# Changing a nanobody against a UPF0147 family protein

The target is a UPF0147 family protein from Candidatus Naiadarchaeales.

Target sequence: MAAKIKVNLINPKVNEIINSLSELIYDQNATQIIRNGALKITNALSNGNGSIEKRKNIALQVLEEMVSDNNLDMRTRTILFSTITLVESLSAE

Starting nanobody, numbered sequentially like the target: QVQLVESGGGSVQAGGSLRLSCAASGYTSGILNMAWFRQAPGKGDERVAVIDIYDGSTNYADSVKGRFTISQDNAKNTVYLQMNSLKPEDTALYYCASLALDSSGVVRLNWGQGTQVTVSS

Backbone model:
Amino acid sequence: MAAKIKVNLINPKVNEIINSLSELIYDQNATQIIRNGALKITNALSNGNGSIEKRKNIALQVLEEMVSDNNLDMRTRTILFSTITLVESLSAE
Amino acid sequence: QVQLVESGGGSVQAGGSLRLSCAASGYTSGILNMAWFRQAPGKGDERVAVIDIYDGSTNYADSVKGRFTISQDNAKNTVYLQMNSLKPEDTALYYCASLALDSSGVVRLNWGQGTQVTVSS
Repeated sequence: MAAKIKVNLINPKVNEIINSLSELIYDQNATQIIRNGALKITNALSNGNGSIEKRKNIALQVLEEMVSDNNLDMRTRTILFSTITLVESLSAE
Repeated sequence: QVQLVESGGGSVQAGGSLRLSCAASGYTSGILNMAWFRQAPGKGDERVAVIDIYDGSTNYADSVKGRFTISQDNAKNTVYLQMNSLKPEDTALYYCASLALDSSGVVRLNWGQGTQVTVSS
């Protein structure tokens, strides 16, 4: 089967969020819980079924769960809070 | 579903240059970003460079800024790492990673197997 790779047309704000989360996904020191959570958010925003509002709410729920972890280092916590701000700025588009 | 294959590694004297390639194969509906990592003997992994496939923005480790350049060729589904002014401390296994959508549209993290770069004095 021939390989097929397409450029993904992503909302610029969603792309900014994905770039921020990629810092956690690619971080070899991140726990698997943090890495998997970042992937879950990325999936909700980039290829979820349903409205942008529904996908935004899924992302926020995962983010709130991640920031409630008492064992987060400050770098990870900072990335997560800034990501929450970016996700909250998504609106009906 | 996406497989990443690195090439272009080898031996070179200090001050030399190498160009690594990371070719993506298999089915995907899109690649979000790609990264190069390296693992030197006895050391942990270092993220060397990242490129956002959508907007082309790049980020580099301080240890390689000004010497290494990550770039893409979307038509060939390939990302490159141009490594100039190589130093013995650049000796490492270089491997790539991607965030890409599989055939079902699920974003997955994929890793390559790596290509060895050896820089001698």

All structures and binding outcomes here are computed predictions, and none comes from an assay.

## G26W, N33L and L99V

Each variant is compared with its parent, the best design so far. In the binder's CDR1, G26 grazes target A3 and N33 hydrogen-bonds to target Y26. In CDR3, L99 packs against target I25 and Y26. Would G26W, N33L and L99V hurt the binder's grip?

Yes, predicted binding falls sharply, and no reliable pose emerges. Losing N33's polar side chain may matter, but the three changes cannot be separated.

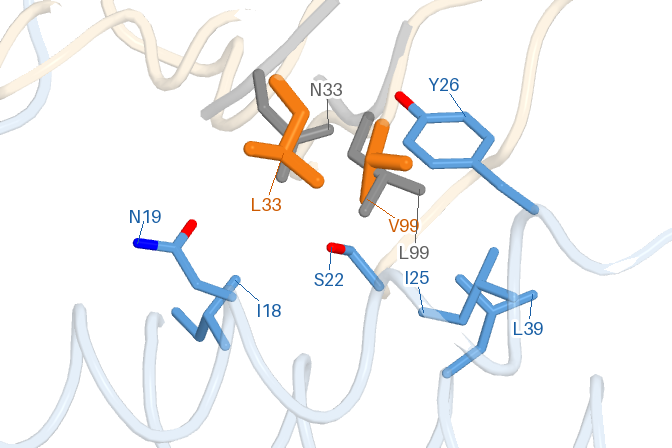
N33L and L99V overlaid on the parent's pose near target I25 and Y26, with old side chains gray, new ones orange and target residues blue. Here and below, any dashes link polar atoms that lie close in one sampled model; a bond that most other predictions lack is treated as absent in the text.

## L32S

The binder's L32, in CDR1, rests against target I10 and I18. Is L32S worth pursuing?

No, it is predicted to bind far worse, with no dependable pose. A small, polar serine probably cannot cover these hydrophobic residues as leucine does.

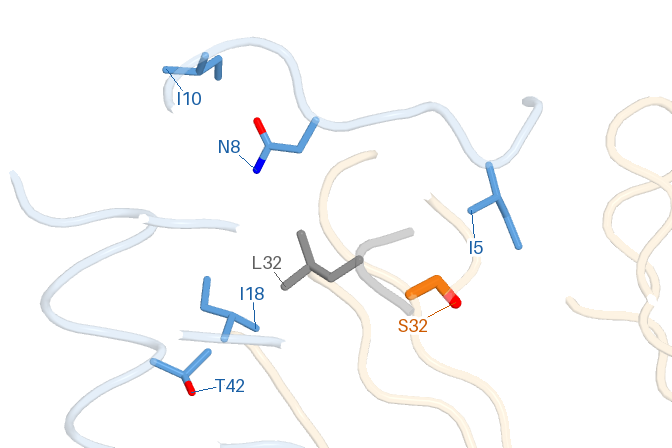
L32S beside target I10 and I18.

## T28L, A97W and V106Q

The binder's T28 (CDR1) brushes target K4. In CDR3, A97 packs against target Y26, while V106 skims target N43 and N47. How does T28L with A97W and V106Q compare with the parent?

Modelled binding is much weaker, and the pose is uncertain. Tryptophan may crowd target Y26, though it is not tested alone.

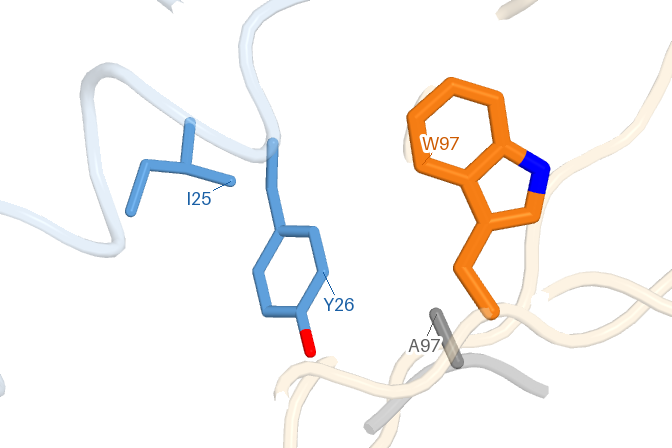
A97W beside target I25 and Y26.

## I31V and N33Y

In CDR1, I31 contacts target I5, and N33 hydrogen-bonds to target Y26. Would I31V with N33Y loosen the grip?

Yes, greatly, according to the prediction, which finds no convincing pose. Both variants that enlarge position 33 fare badly, suggesting limited room, although both carry other changes.

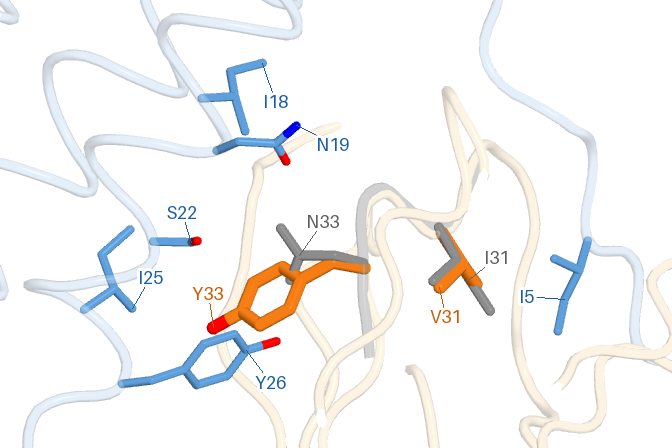
N33Y and I31V overlaid on the parent's pose near target I5 and Y26.

## G26V and Y54L

The binder's G26 grazes target A3, and Y54 in CDR2 lies against target N15. Is G26V with Y54L worth pursuing?

Not for binding, which is predicted to stay about the same. V26 makes no lasting contact, while L54 meets target L9. The binder's L101 and W111 gain contacts with target I5 and Q28, respectively. An aromatic ring at 54 seems dispensable.

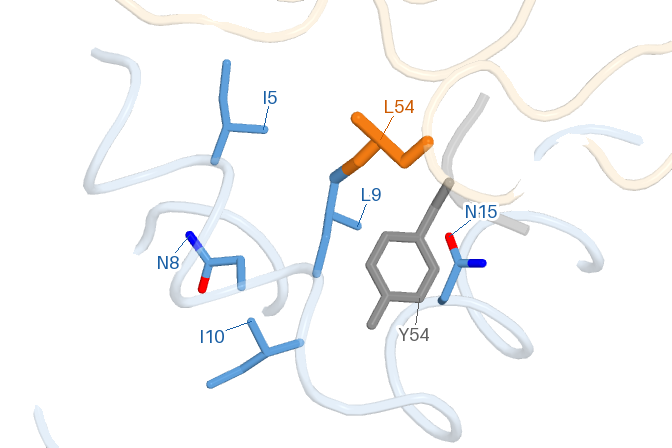
Y54L near target L9 and N15.

## G26N

The binder's G26 has only its glancing contact with target A3. How does G26N compare with the parent?

It is expected to bind much as the parent does. The asparagine finds no steady partner, probably because it lies at the interface's edge.

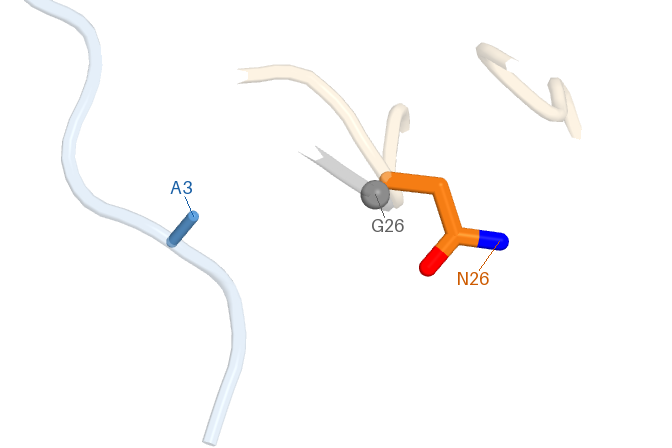
G26N near target A3.

## Y54R

The binder's Y54 packs against target N15. Would Y54R hurt the grip?

No, predicted binding holds roughly steady. Arginine reaches target L9 as well as N15, its long aliphatic stem perhaps standing in for the ring.

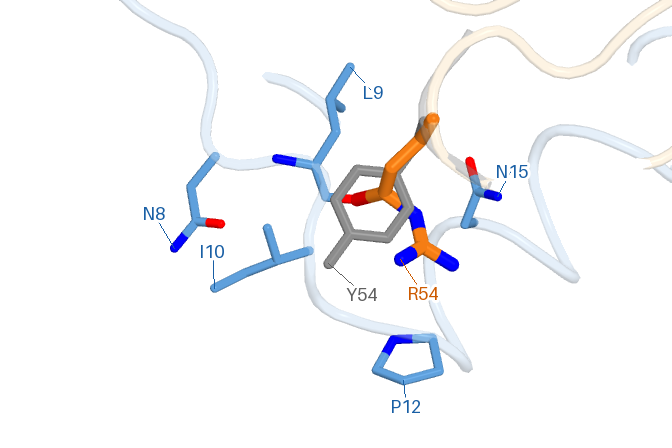
Y54R beside target L9 and N15.

## L32A, S98V and V107L

The binder's L32 contacts target I10 and I18. In CDR3, S98 brushes target Y26, and V107 sits against target T42 and N43, with a backbone hydrogen bond to N43. Is combining L32A, S98V and V107L worthwhile?

No, computed binding is far worse and the pose unreliable. Shrinking L32 is a plausible cause, given L32S, but either other change could contribute.

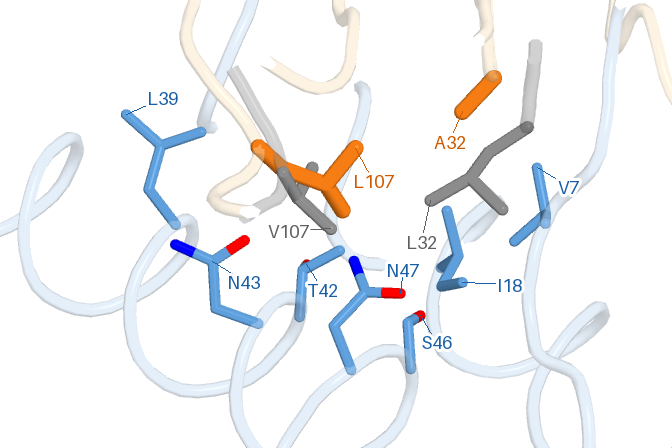
V107L and L32A near target I18, T42 and N43.

## M34L and D55S

M34 in CDR1 only just reaches target Y26, while D55 in CDR2 hydrogen-bonds to target N15. How does M34L with D55S compare with the parent?

It is predicted to bind more tightly and becomes the parent. L34 and S55 touch the target only lightly, and the binder's D52 also loses its hydrogen bond to target N15. The pose shifts, letting the binder's Y95 hydrogen-bond to target Q28 and W111 pack against it. This repositioning may explain the gain, which neither change can claim alone.

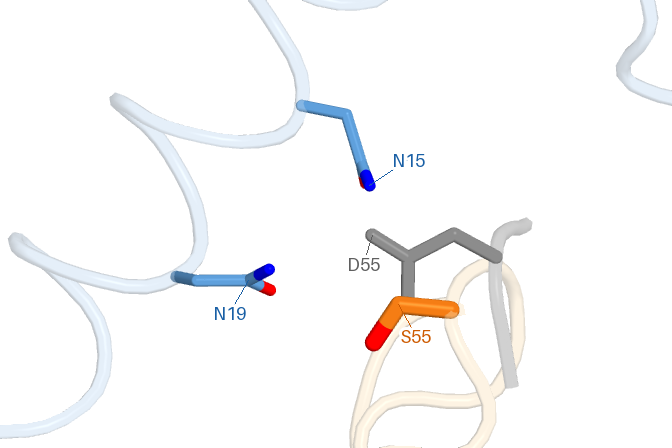
D55S near target N15 and N19.

## S98A and L99D

The binder's S98 skims target Y26. L99 now packs against target S22, I25 and Y26, with a backbone hydrogen bond to Y26. Would S98A with L99D hurt the grip?

Yes, modelled binding drops steeply, leaving no trustworthy pose. Burying a charge against target I25 is likely costly, though S98A may share the blame.

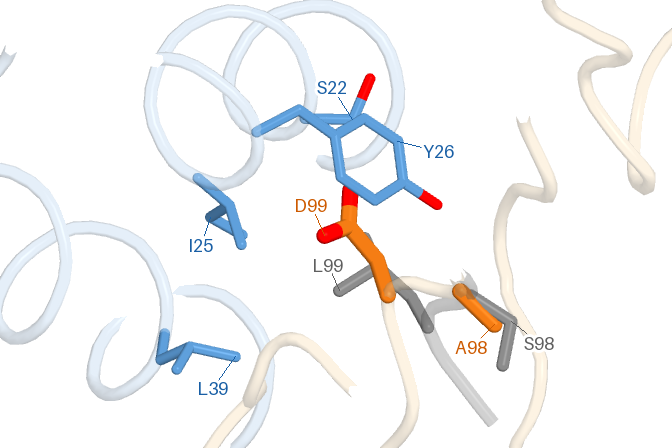
L99D and S98A overlaid on the parent's pose near target S22, I25 and Y26.

## L32Y and A35D

In CDR1, L32 contacts target I18 and A35 contacts target Y26. Is L32Y with A35D worth pursuing?

No, it is expected to bind far worse, and its placement is uncertain. Added bulk at 32 or a charge against the target's tyrosine ring could each be responsible.

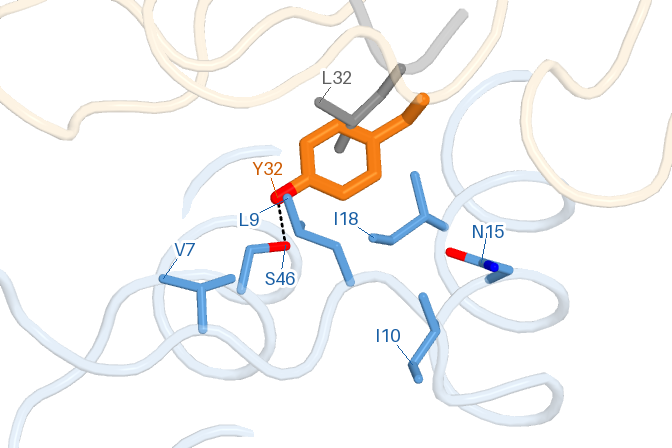
L32Y near target I10 and I18.

## G30S and Y54R

G30 in CDR1 has no steady contact, and the binder's Y54 now rests on target I10. How does G30S with Y54R compare with the parent?

Predicted binding is weaker. S30 grazes target V7, and R54 packs against target V7, N8 and I10, but the binder's L109 and W111 lose their packing on target I25 and Q28. Since Y54R was neutral earlier, the cost may come from replacing a flexible glycine or from the parent's altered pose.

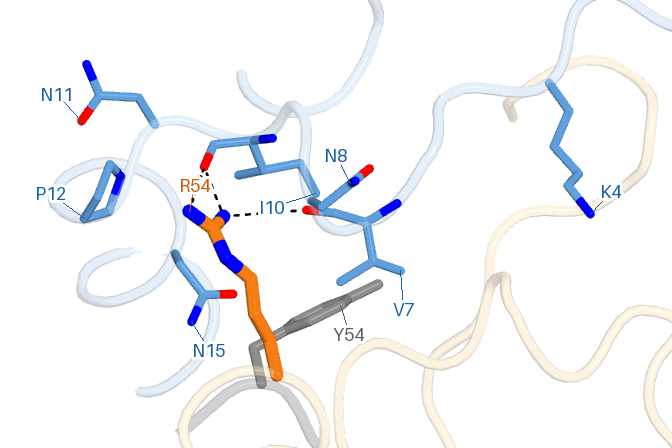
Y54R beside target V7, N8 and I10.

## L101F

L101 in CDR3 scarcely touches target N47. Would L101F hurt the grip?

No, it improves predicted binding and joins M34L and D55S in the parent. F101 packs against target L9 and N47, and the binder's D52 regains its hydrogen bond to target N15. The ring probably fills space that leucine leaves open, outweighing contacts lost by the binder's L32, Y95 and L99.

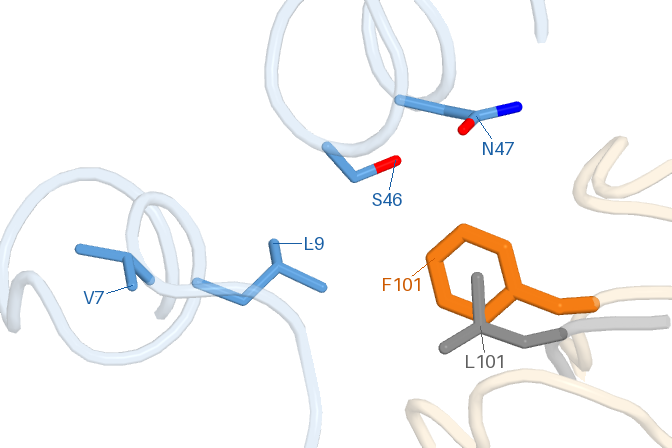
L101F beside target L9 and N47.

## D52S

D52 in CDR2 hydrogen-bonds to target N15 and N19. Is D52S worth pursuing?

Not for binding, which is computed to be essentially unchanged. Serine only brushes both asparagines. The binder's L32 regains target I18, while D45 loses its packing on target Q28 and L99 its backbone bond to target Y26. The aspartate's bonds may contribute little because water can satisfy the same groups.

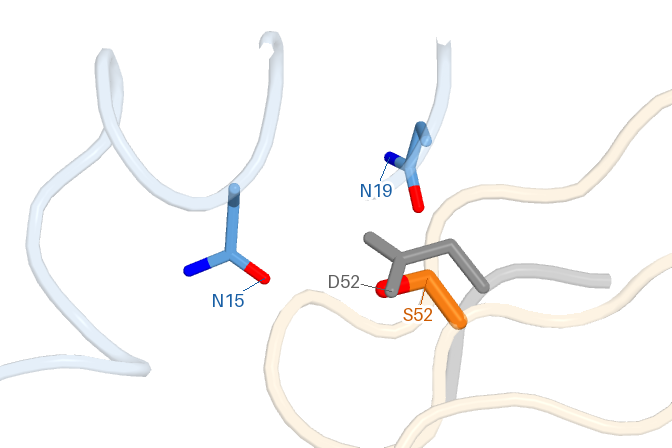
D52S near target N15 and N19.

## L99W

The binder's L99 packs against target I25 and bonds to target Y26 through its backbone. How does L99W compare with the parent?

It is predicted to bind much more weakly. Yet tryptophan keeps the backbone bond and touches target I18, L21, I25, A38, L39 and T42. Elsewhere, the binder's R47 and V50 gain packing on target Y26, but R47 loses a salt bridge to target E23, and D45 and D52 lose contacts too. The large ring may wedge between target helices and unsettle the surrounding fit.

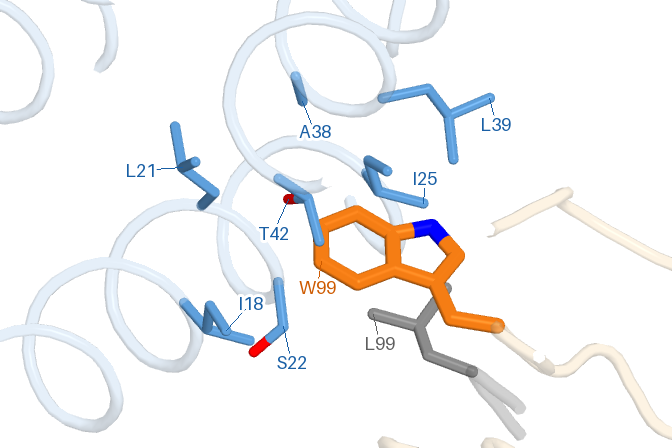
L99W among target I18, L21, I25, A38, L39 and T42.

## V107M

The binder's V107 nestles against target T42 and N43, its backbone hydrogen-bonded to N43. Would V107M hurt the grip?

Yes, predicted binding suffers badly, with no credible pose. Methionine may be too long to let the backbone approach the target helix.

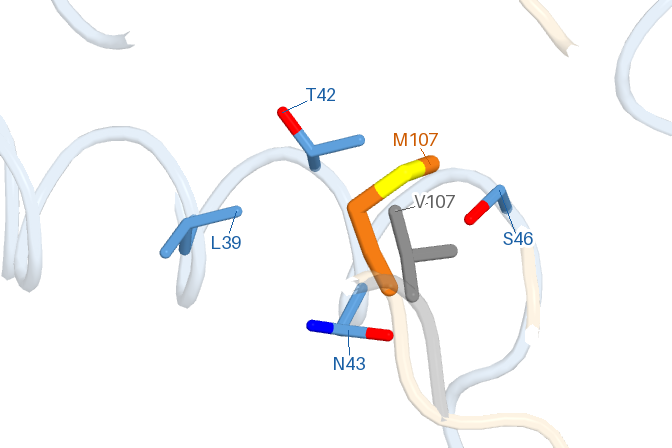
V107M beside target T42 and N43.

## V107F

The parent still has V107 against target T42 and N43. Is V107F worth pursuing?

No, modelled binding is far worse and the pose again unreliable. Phenylalanine, like methionine, is hydrophobic, so size is the likelier problem.

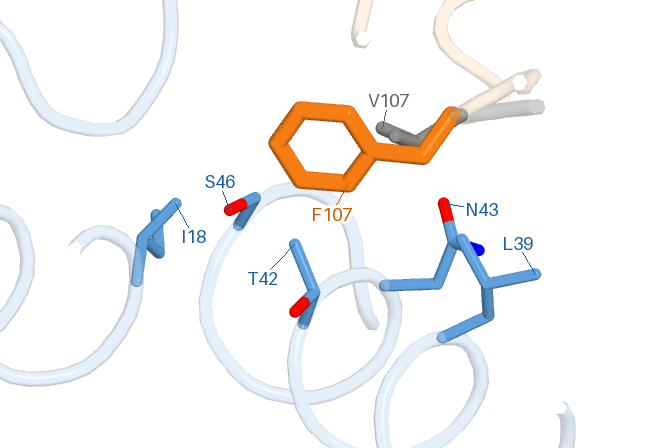
V107F near target L39, T42 and N43.

## N33S, L34M and G105L

In CDR1, N33 hydrogen-bonds to target Y26 and L34 grazes it. In CDR3, G105 makes a backbone hydrogen bond to target N47. How does N33S with L34M and G105L compare with the parent?

It is expected to bind more tightly, and all three changes carry forward, restoring the original M34. S33 keeps the hydrogen bond to target Y26 and adds one through the backbone. L105 keeps its backbone bond and packs against target M1. The binder's V50 and L99 gain packing on target Y26, while D52 loses its bond to target N15. A smaller residue at 33 may let the tyrosine settle in, but no change is isolated.

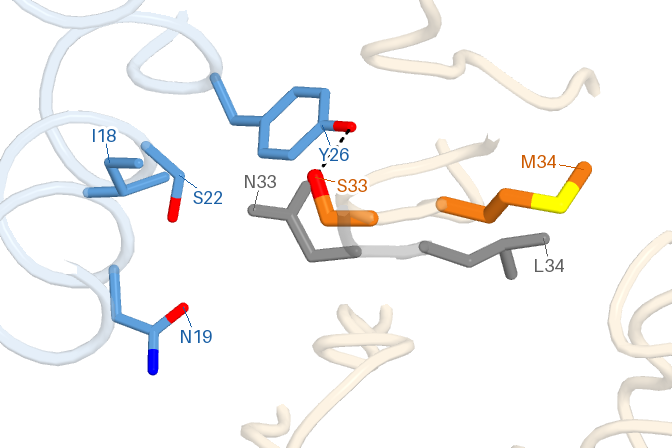
N33S and L34M near target S22 and Y26.

## V107I

The binder's V107 retains its packing on target T42 and N43 and its backbone bond. Would V107I hurt the grip?

Yes, it weakens predicted binding, though less drastically than methionine or phenylalanine did. Isoleucine keeps valine's contacts, while the binder's F101 gains packing on target N47 and L99 loses target S22. Even one extra carbon seems to disturb the fit.

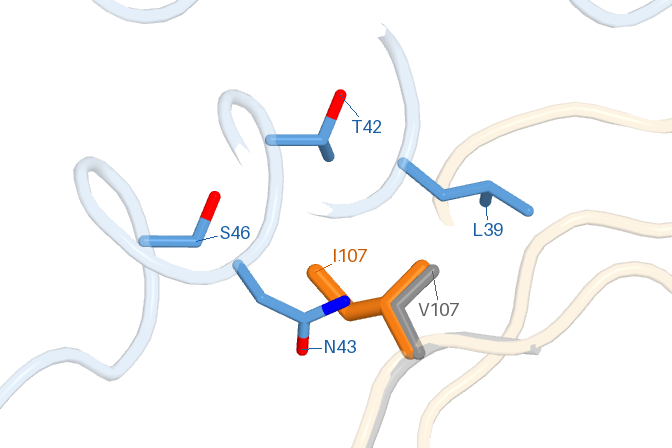
V107I beside target T42 and N43.

## The resulting design

The best design carries N33S, D55S, L101F and G105L. It has a confidently modelled interface and is predicted to bind far better than the starting nanobody.

Final sequence: QVQLVESGGGSVQAGGSLRLSCAASGYTSGILSMAWFRQAPGKGDERVAVIDIYSGSTNYADSVKGRFTISQDNAKNTVYLQMNSLKPEDTALYYCASLAFDSSLVVRLNWGQGTQVTVSS

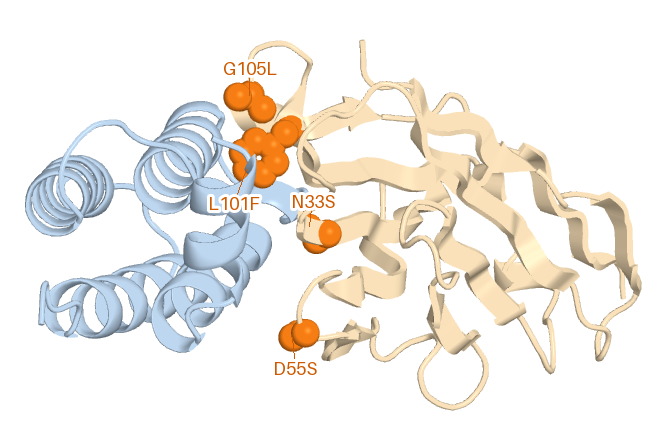
The final complex, with the target pale blue, the binder pale orange and side chains that differ from the start shown as orange spheres.

## What this target wants from a binder

The predictions favor enclosing target Y26 with the binder's S33, A35, F37, R47, V50, A97, L99 and L109. They point to a small hydrogen-bonding residue at 33, alanines at 35 and 97, and leucine at 99, although most of this evidence comes from combined changes.

On the target's hydrophobic stretch around I5 and L9, they favor leucine at binder position 32 and phenylalanine at 101. Against target T42 and N43, valine at 107 beats every larger residue tried. Leucine at 105 reaches target M1 while keeping the backbone bond to target N47.

Binder positions 26, 52 and 54 appear more forgiving, and hydrogen bonds to target N15 seem optional. The predictions argue against shrinking L32, enlarging L99 or V107, and probably against placing charge or bulk beside target Y26.